# Fitting a minibinder to a mussel C1q domain

How does a small helical protein grip a surface where charged, polar and greasy groups lie side by side? Covering a nonpolar group frees it from water, but covering a polar one takes away hydrogen bonds that need replacing. That is the problem posed by the strands and loops of our target, a C1q domain-containing protein from Mytilus.

Target sequence: MFCDEQNYYMVYDCVKQRGVAFTATLGDHRTNLTLHEILRYDHVMTNEGNSFSGVTGMFTAPYAGVYVFDVTIGVNGAGATDVSIVKNGVYLQRVYGHATTNWETASASVTVHLNAEDHVYVKNSNYNHGLIGHDLTTFSGFMVQPDCAL

Our binder has 67 residues and meets the target with helices 1 and 3.

Starting design: SEKRRKDIEEGLFDVNNLLHFVADRPDLKAQAQELKAMLEVGEGIDVLAIKERLYELFQEADELNSQ

Predicted starting complex, target first:
């Protein structure tokens, strides 16, 4: 059940610190999205390691390592929404959702290696008309494993 | 206040990340450095307006990167 104390100290040195993870959502609906707009999130639920800003929508990797990012978009019956997960201006993953009558969600994730200070964010990729709030539209991520000199 | 201090700390986090993002763009970097200096003073400034300006600079840099 418990890690060996000697091995625990070695693992602790390798990791260097506490975990990195965030979850951010839209509380309010978004309308009138402009093409290439970087999405901002008004409800930051989790921000372990303090690496995400809802005001800018930017995640900045504090450590080099492998990270997972997940995006969910809430789409209403007014049409389609198309966003992308972006790293330092390079598109990583597209998330596309279309709804006809009811609210629908679409999700995608990407696993990616980041260097320290790499930036990850979500961009509006098309002429979209909106994103549903009420914590349906989300952006989250966490560090799976830091780069380690082992 | 505690809220104002936290807002300034978040602003400093945002501007430092922006400085890395715009490192190769001298005009944007200079603007971000001016905003950073204002946050470091911390008095007589509108912290929320500065945070909005940081977002605008980030948006501008990303648009230039996408050309």
């Amino acid at each position: 059940m418990f890690c060996d104390e000697q091995n625990y100290y070695m693992v602790y040195d390798c990791v260097k610190q506490r975990g990195v993870a965030f979850t951010a959502t839209l509380g309010d609906h978004r309308t009138n999205l402009t093409l290439h707009e970087i999405l901002r999130y008004d409800h930051v639920m989790t921000n372990e390691g303090n690496s995400f800003s809802g005001v800018t929508g930017m995640f900045t990797a504090p450590y080099a390592g492998v990270y997972v990012f997940d995006v969910t978009i809430g789409v209403n019956g007014a049409g389609a929404t198309d966003v992308s997960i972006v790293k330092n201006g390079v598109y990583l993953q597209r998330v596309y959702g279309h709804a006809t009558t009811n609210w629908e969600t679409a999700s995608a994730s990407v696993t990616v290696h980041l260097n320290a200070e790499d930036h990850v964010y979500v961009k509006n990729s098309n002429y979209n008309h909106g994103l549903i709030g009420h914590d349906l539209t989300t952006f989250s991520g966490f560090m799976v494993q830091p780069d380690c000199a082992l | 206040s505690e809220k104002r201090r936290k807002d300034i700390e978040e602003g400093l986090f945002d501007v430092n990340n922006l400085l890395h993002f715009v490192a190769d763009r001298p005009d944007l970097k200079a603007q971000a450095q001016e905003l950073k200096a204002m946050l470091e003073v911390g008095e007589g400034i509108d912290v929320l307006a500065i945070k909005e300006r940081l977002y605008e600079l980030f948006q501008e840099a990303d648009e230039l990167n996408s050309q």

All structures and binding effects here are predicted by computation, not measured at the bench. Each mutant is made from the best design so far and compared with it.

## 1. F13K

On binder helix 1, F13 rests against the target's N50 and S51. Can you tell me whether F13K improves or worsens binding?

Prediction: It improves binding. K13 stays against target N50 and adds a hydrogen bond to its backbone. This polar loop probably suits a hydrogen-bond donor better than a bare ring. We carry F13K forward.

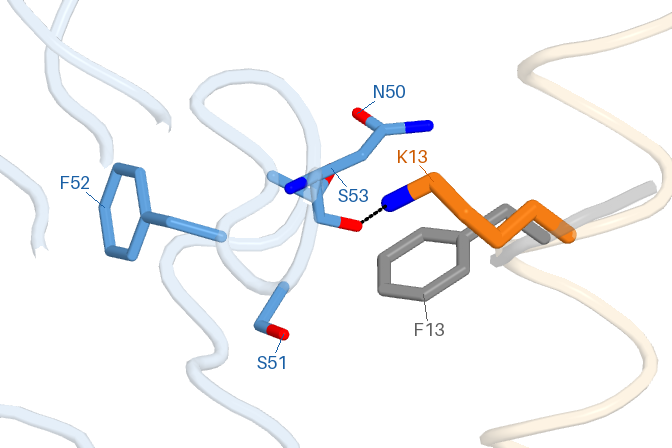
F13K, with the old side chain in gray, the new one in orange, and target N50, S51, F52 and S53 in blue. Throughout, dashed lines are the polar contacts of just the one model drawn; the discussion ignores those that don't recur across predictions.

## 2. N17H

N17, on binder helix 1, touches and hydrogen-bonds to target T60, and also has a backbone hydrogen bond with target H119. Is the N17H mutant worse at binding than the best design so far?

Prediction: No, they're comparable. Histidine keeps the T60 bond but lacks the one with H119, while binder K13 switches from the backbone of target N50 to that of F52. Another polar side chain seems acceptable here, but without a gain, N17 stays.

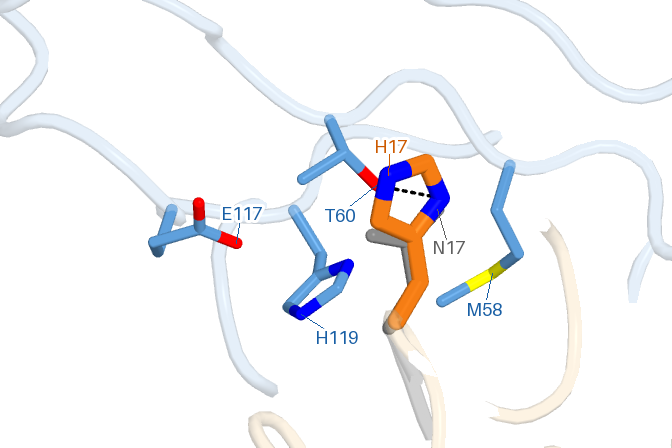
N17H beside target T60, E117 and H119.

## 3. F21L

Farther along binder helix 1, F21 lies against target M58, H119 and Y121. Rank F21L against the best design so far: which binds more strongly?

Prediction: The best design so far binds more strongly. Leucine reaches only H119, and a new contact between binder Q59 and target I38 does not compensate. Spanning this patch likely takes the broader ring, so we keep F21.

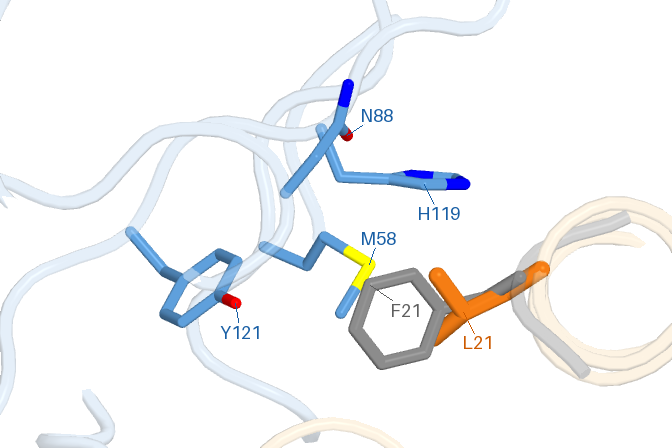
F21L beside target M58, H119 and Y121.

## 4. D62Y

On binder helix 3, D62 sits against target I38, Y121 and K123, with a hydrogen bond to Y121 and a salt bridge to K123. Does the D62Y mutant gain or lose affinity?

Prediction: It loses a great deal of affinity. The mutant cannot be placed reliably on the target, so its contacts are unknown. Tyrosine removes the charge that pairs with K123, and its bulk may crowd the site. D62 stays.

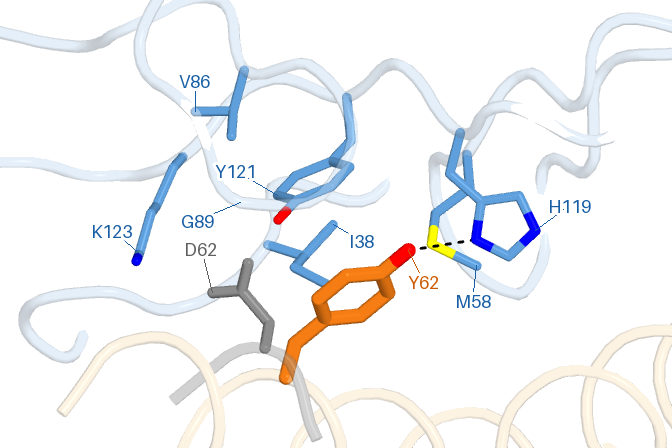
D62Y with target I38, Y121 and K123.

## 5. K51L

K51, on binder helix 3, touches just one target residue, V55. If we make K51L, do we lose affinity?

Prediction: No, we gain it. Leucine touches the same valine, plausibly a better match because it brings no charge to a nonpolar contact. Elsewhere, binder E10 gains a hydrogen bond to target S53, and binder K13 gains one to the backbone of target F52. K51L joins F13K.

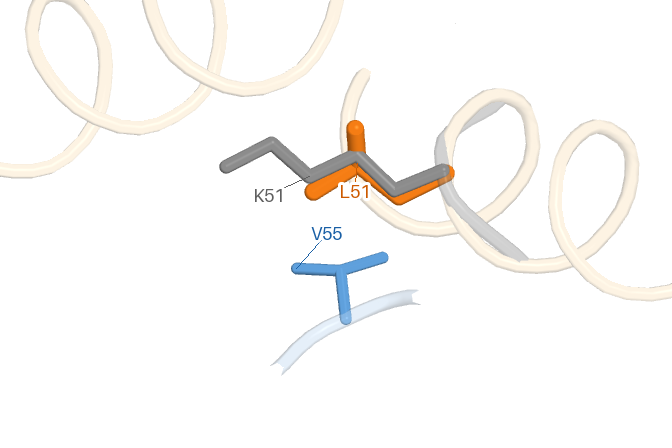
K51L beside target V55.

## 6. Y55E

The binder's Y55, on helix 3, lies across target I38, R40 and T56 and hydrogen-bonds to the I38 backbone. Does Y55E improve or worsen binding?

Prediction: It worsens binding severely, and no trustworthy bound arrangement emerges. Glutamate could in principle pair with target R40, but that prospect apparently cannot replace the ring's surface and the hydroxyl's bond. We keep Y55.

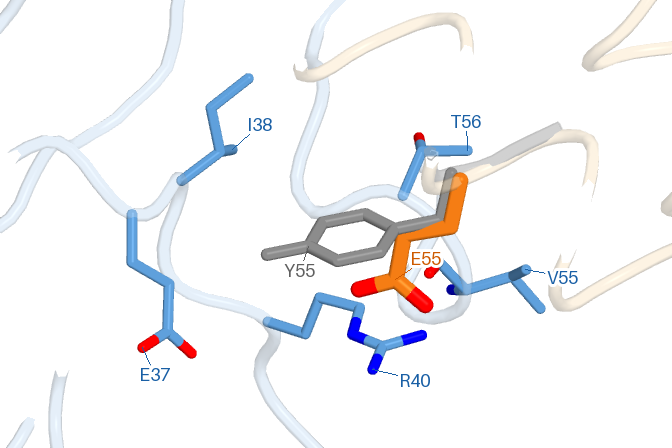
Y55E laid onto the earlier design's pose, near target I38, R40 and T56.

## 7. Q59E

Q59, on binder helix 3, touches target E37 and hydrogen-bonds to the backbone on either side of it, at H36 and I38. Is Q59E worse at binding than the best design so far?

Prediction: Yes, worse. Glutamate touches I38 and keeps a bond to its backbone, but loses the H36 bond. Unlike glutamine, it has no side-chain donor, and its charge may be unwelcome near E37. Q59 stays.

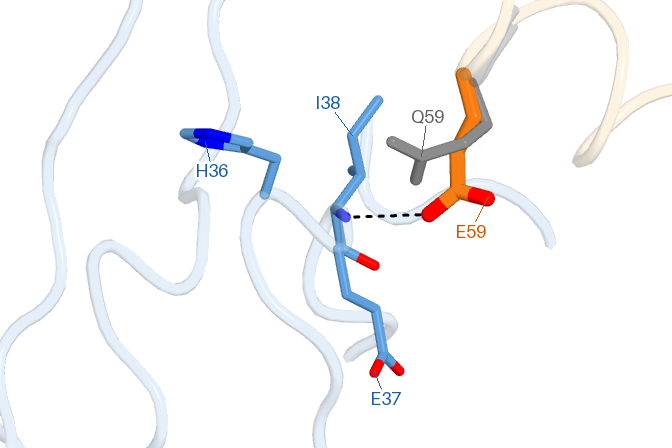
Q59E beside target H36, E37 and I38.

## 8. K13F

Binder K13 now touches target N50 and hydrogen-bonds to both N50 and the F52 backbone. K13F restores the starting residue, this time with binder L51 present. Which binds more strongly, the mutant or the best design so far?

Prediction: The best design so far is stronger. Phenylalanine touches only target S51 and makes neither bond, supporting the idea that this loop prefers a polar partner. We keep K13.

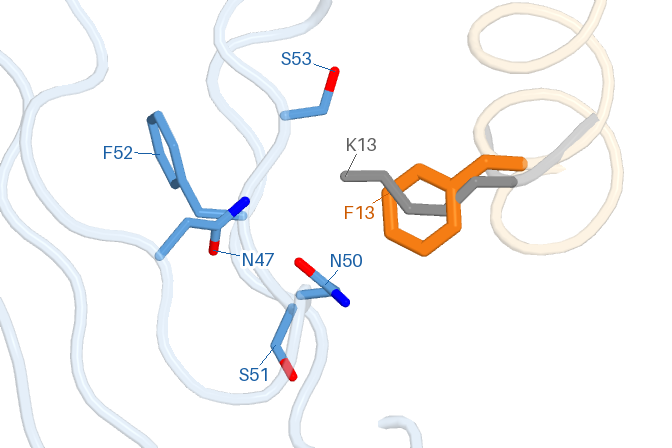
K13F beside target N50, S51 and F52.

## 9. F21L

With L51 in the binder, its F21 still meets target M58, H119 and Y121. Can you tell me whether F21L gains or loses affinity in this setting?

Prediction: It loses affinity. Leucine again touches only H119. Binder E10 picks up a contact with target S53, while binder N17 loses its backbone bond with H119. Lost coverage of M58 and Y121 is common to both settings and is the likelier cause. F21 stays.

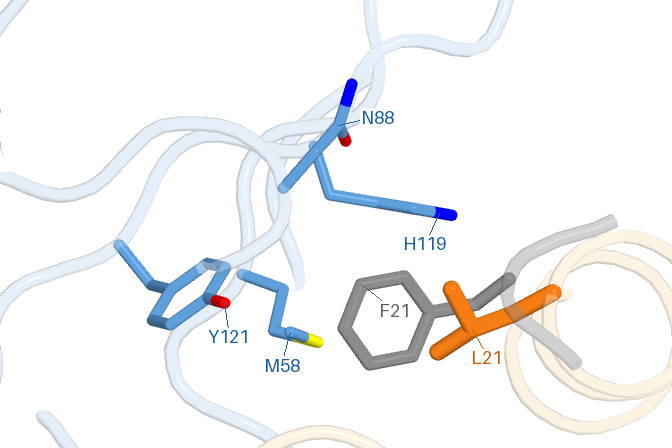
F21L with target M58, N88, H119 and Y121.

## 10. F21Y

Tyrosine adds a hydroxyl to the binder ring that rests on target M58, H119 and Y121. If we make F21Y, do we lose affinity?

Prediction: Yes, affinity falls. Y21 touches target N88 and H119 and hydrogen-bonds to Y121, but leaves M58. Binder F58 shifts from target T56 toward I38 and Y121, and binder N17 loses its bond with H119. The new hydrogen bond seems not to repay the disturbed packing, so we keep F21.

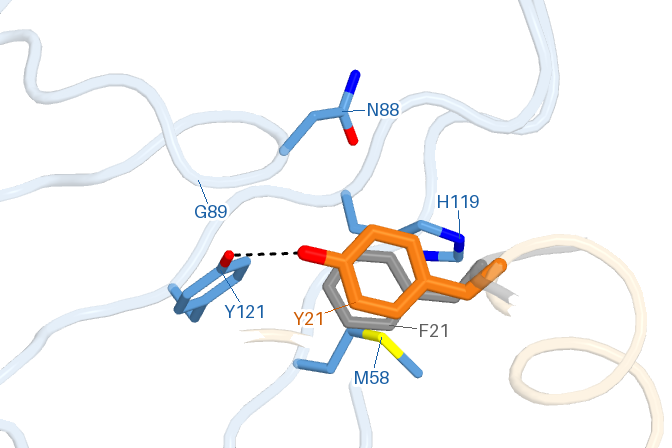
F21Y beside target M58, N88, H119 and Y121.

## 11. Q59F

Return to binder Q59, which bridges the target backbone at H36 and I38 while touching E37. Does Q59F improve or worsen binding?

Prediction: It worsens binding. Phenylalanine touches all three residues but hydrogen-bonds to none. Exposed backbone probably needs polar partners more than it needs covering. Q59 stays.

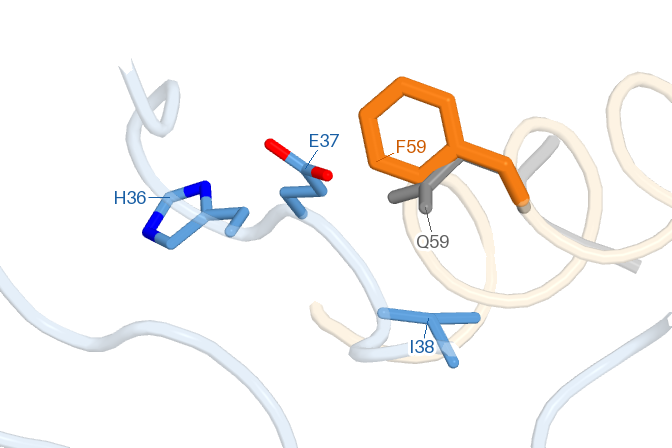
Q59F beside target H36, E37 and I38.

## 12. H20Q

H20, on binder helix 1, leans on target E117. Is the H20Q mutant worse at binding than the best design so far?

Prediction: No, they're comparable. Glutamine makes the same contact, although binder N17 loses its backbone bond with target H119. The contact apparently does not require a ring, but with nothing gained we keep H20.

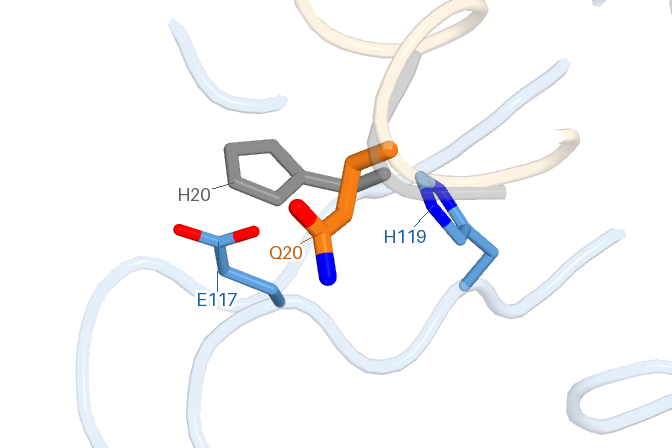
H20Q beside target E117 and H119.

## 13. F58N

On binder helix 3, F58 covers target T56 and M58. Rank F58N against the best design so far: which binds more strongly?

Prediction: The best design so far, by a wide margin. The mutant has no dependable placement on the target. A short, polar amide probably cannot supply the surface that the ring offers the methionine and threonine. The mutation is dropped.

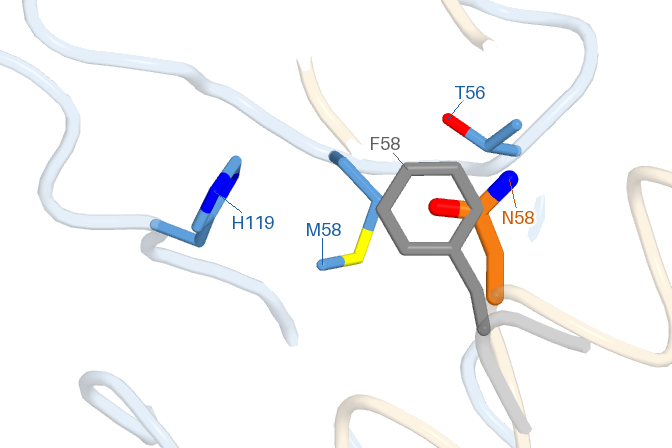
F58N laid onto the earlier design's pose, near target T56, M58 and H119.

## 14. F21R

Now put arginine in place of binder F21, next to target M58, H119 and Y121. Does the F21R mutant gain or lose affinity?

Prediction: It loses affinity heavily, leaving no credible complex from which to read contacts. Arginine can stack on aromatic rings, but burying its charge in this patch likely costs too much. F21 stays.

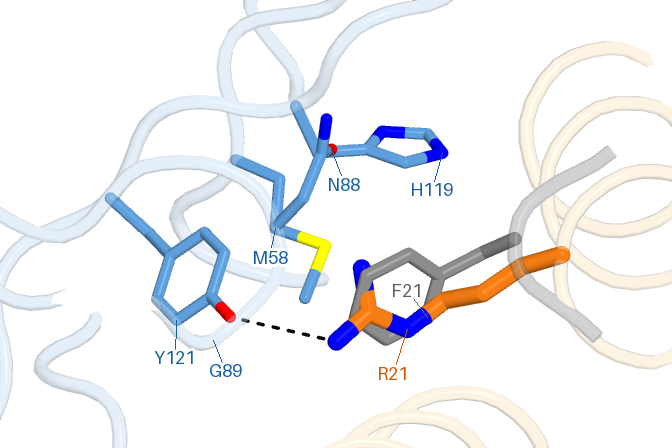
F21R with target M58, N88, H119 and Y121.

## 15. N17L

Binder N17 touches and hydrogen-bonds to target T60, and has its backbone bond with target H119. Leucine is similar in size but nonpolar. If we make N17L, do we lose affinity?

Prediction: Yes, affinity falls sharply. Leucine still touches T60 but makes neither bond. Binder K13 and F21 also lose their packing against target N50 and M58, respectively, though binder F58 gains contact with target I38 and Y121. Since histidine is tolerated, polarity beside T60 seems to be what matters. We keep N17.

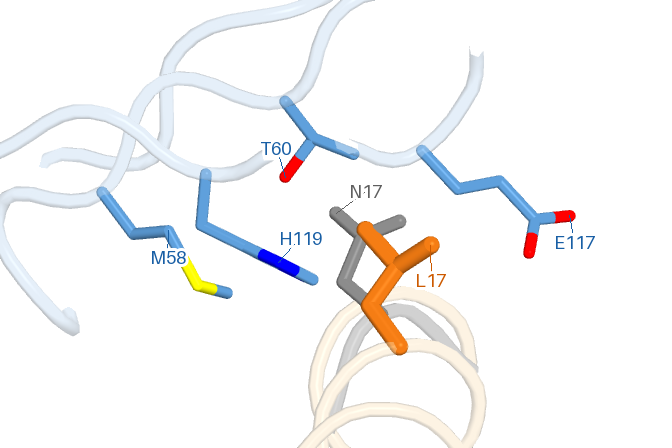
N17L beside target M58, T60 and H119.

## 16. Y55I

Binder Y55 spans target I38, R40 and T56 and bonds to the I38 backbone. Can you tell me whether Y55I, with its branched hydrocarbon side chain, improves or worsens binding?

Prediction: It worsens binding greatly. Isoleucine touches target R40 and V55 but misses I38 and T56. Binder L51 loses contact with target V55, and binder N17 its bond with target H119. Together with Y55E, this suggests a need for tyrosine's reach, ring or hydroxyl, though neither mutant separates them. Y55 stays.

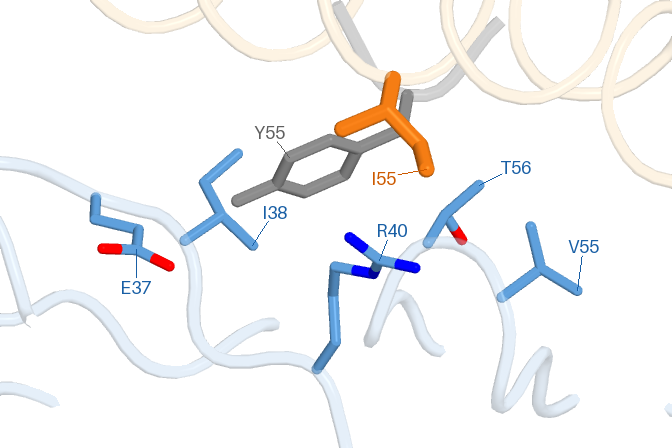
Y55I beside target I38, R40, V55 and T56.

## 17. F58Y

Binder F58 rests on target T56 and M58, and F58Y gives its ring a hydroxyl. Is this mutant worse at binding than the best design so far?

Prediction: No, it's better. Tyrosine keeps both contacts and also touches and hydrogen-bonds to target H119. Unlike F21Y, it adds a bond without giving up the existing packing, which probably explains the difference. We carry F58Y forward.

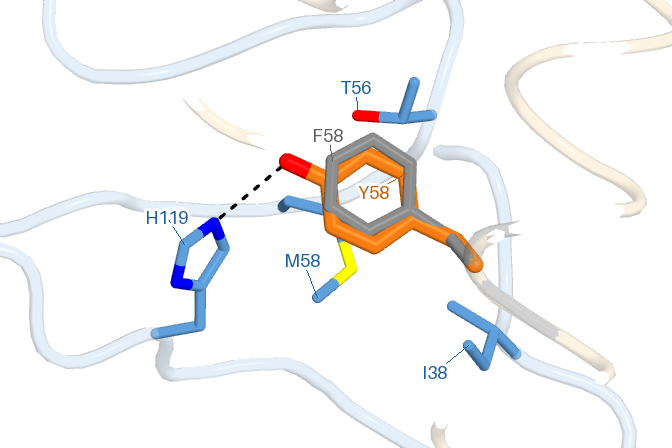
F58Y beside target T56, M58 and H119.

## 18. Q59W

Binder Q59 now touches target E37 and I38 and still bonds to the backbone of H36 and I38. Rank Q59W against the best design so far: which binds more strongly?

Prediction: The best design so far binds more strongly. Tryptophan lies against target T34 and E37 and makes neither backbone bond. As with phenylalanine, a larger surface seems a poor trade for those bonds. Q59 stays.

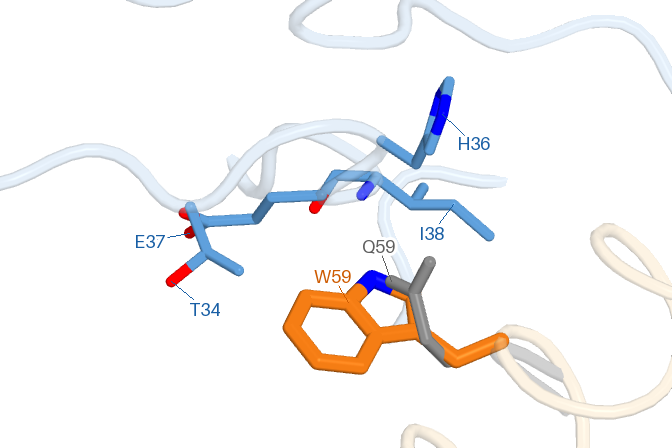
Q59W beside target T34, H36, E37 and I38.

## What this target wants from a binder

The best design overall is F13K+K51L+F58Y, predicted to bind far better than the start.

Final design: SEKRRKDIEEGLKDVNNLLHFVADRPDLKAQAQELKAMLEVGEGIDVLAILERLYELYQEADELNSQ

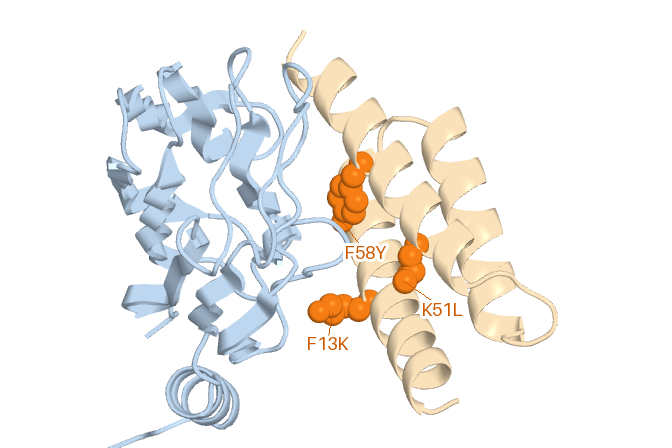
The whole final complex, with the target in pale blue, the binder in pale orange and the side chains of F13K+K51L+F58Y as orange spheres.

On binder helix 1, the predictions favor lysine over phenylalanine at 13, bonding to the target loop around N50, and a polar residue such as asparagine or histidine at 17, beside target T60. Position 21 does best with phenylalanine across target M58, H119 and Y121, while position 20 accepts histidine or glutamine.

On binder helix 3, they favor leucine at 51 against target V55, and tyrosines at 55 and 58 that combine packing with hydrogen bonds to the target's I38 backbone and H119, respectively. They also favor glutamine at 59 for the target backbone at H36 and I38, and aspartate at 62 for target Y121 and K123.

The largest predicted losses come from removing the rings at binder positions 55 and 58, or placing arginine at 21, leucine at 17 or tyrosine at 62. Leucine or tyrosine at 21, and an acid or aromatic ring at 59, are also best avoided. Across this site, the predictions favor adding hydrogen bonds where the nonpolar packing survives, and keeping polar partners for the target's exposed backbone.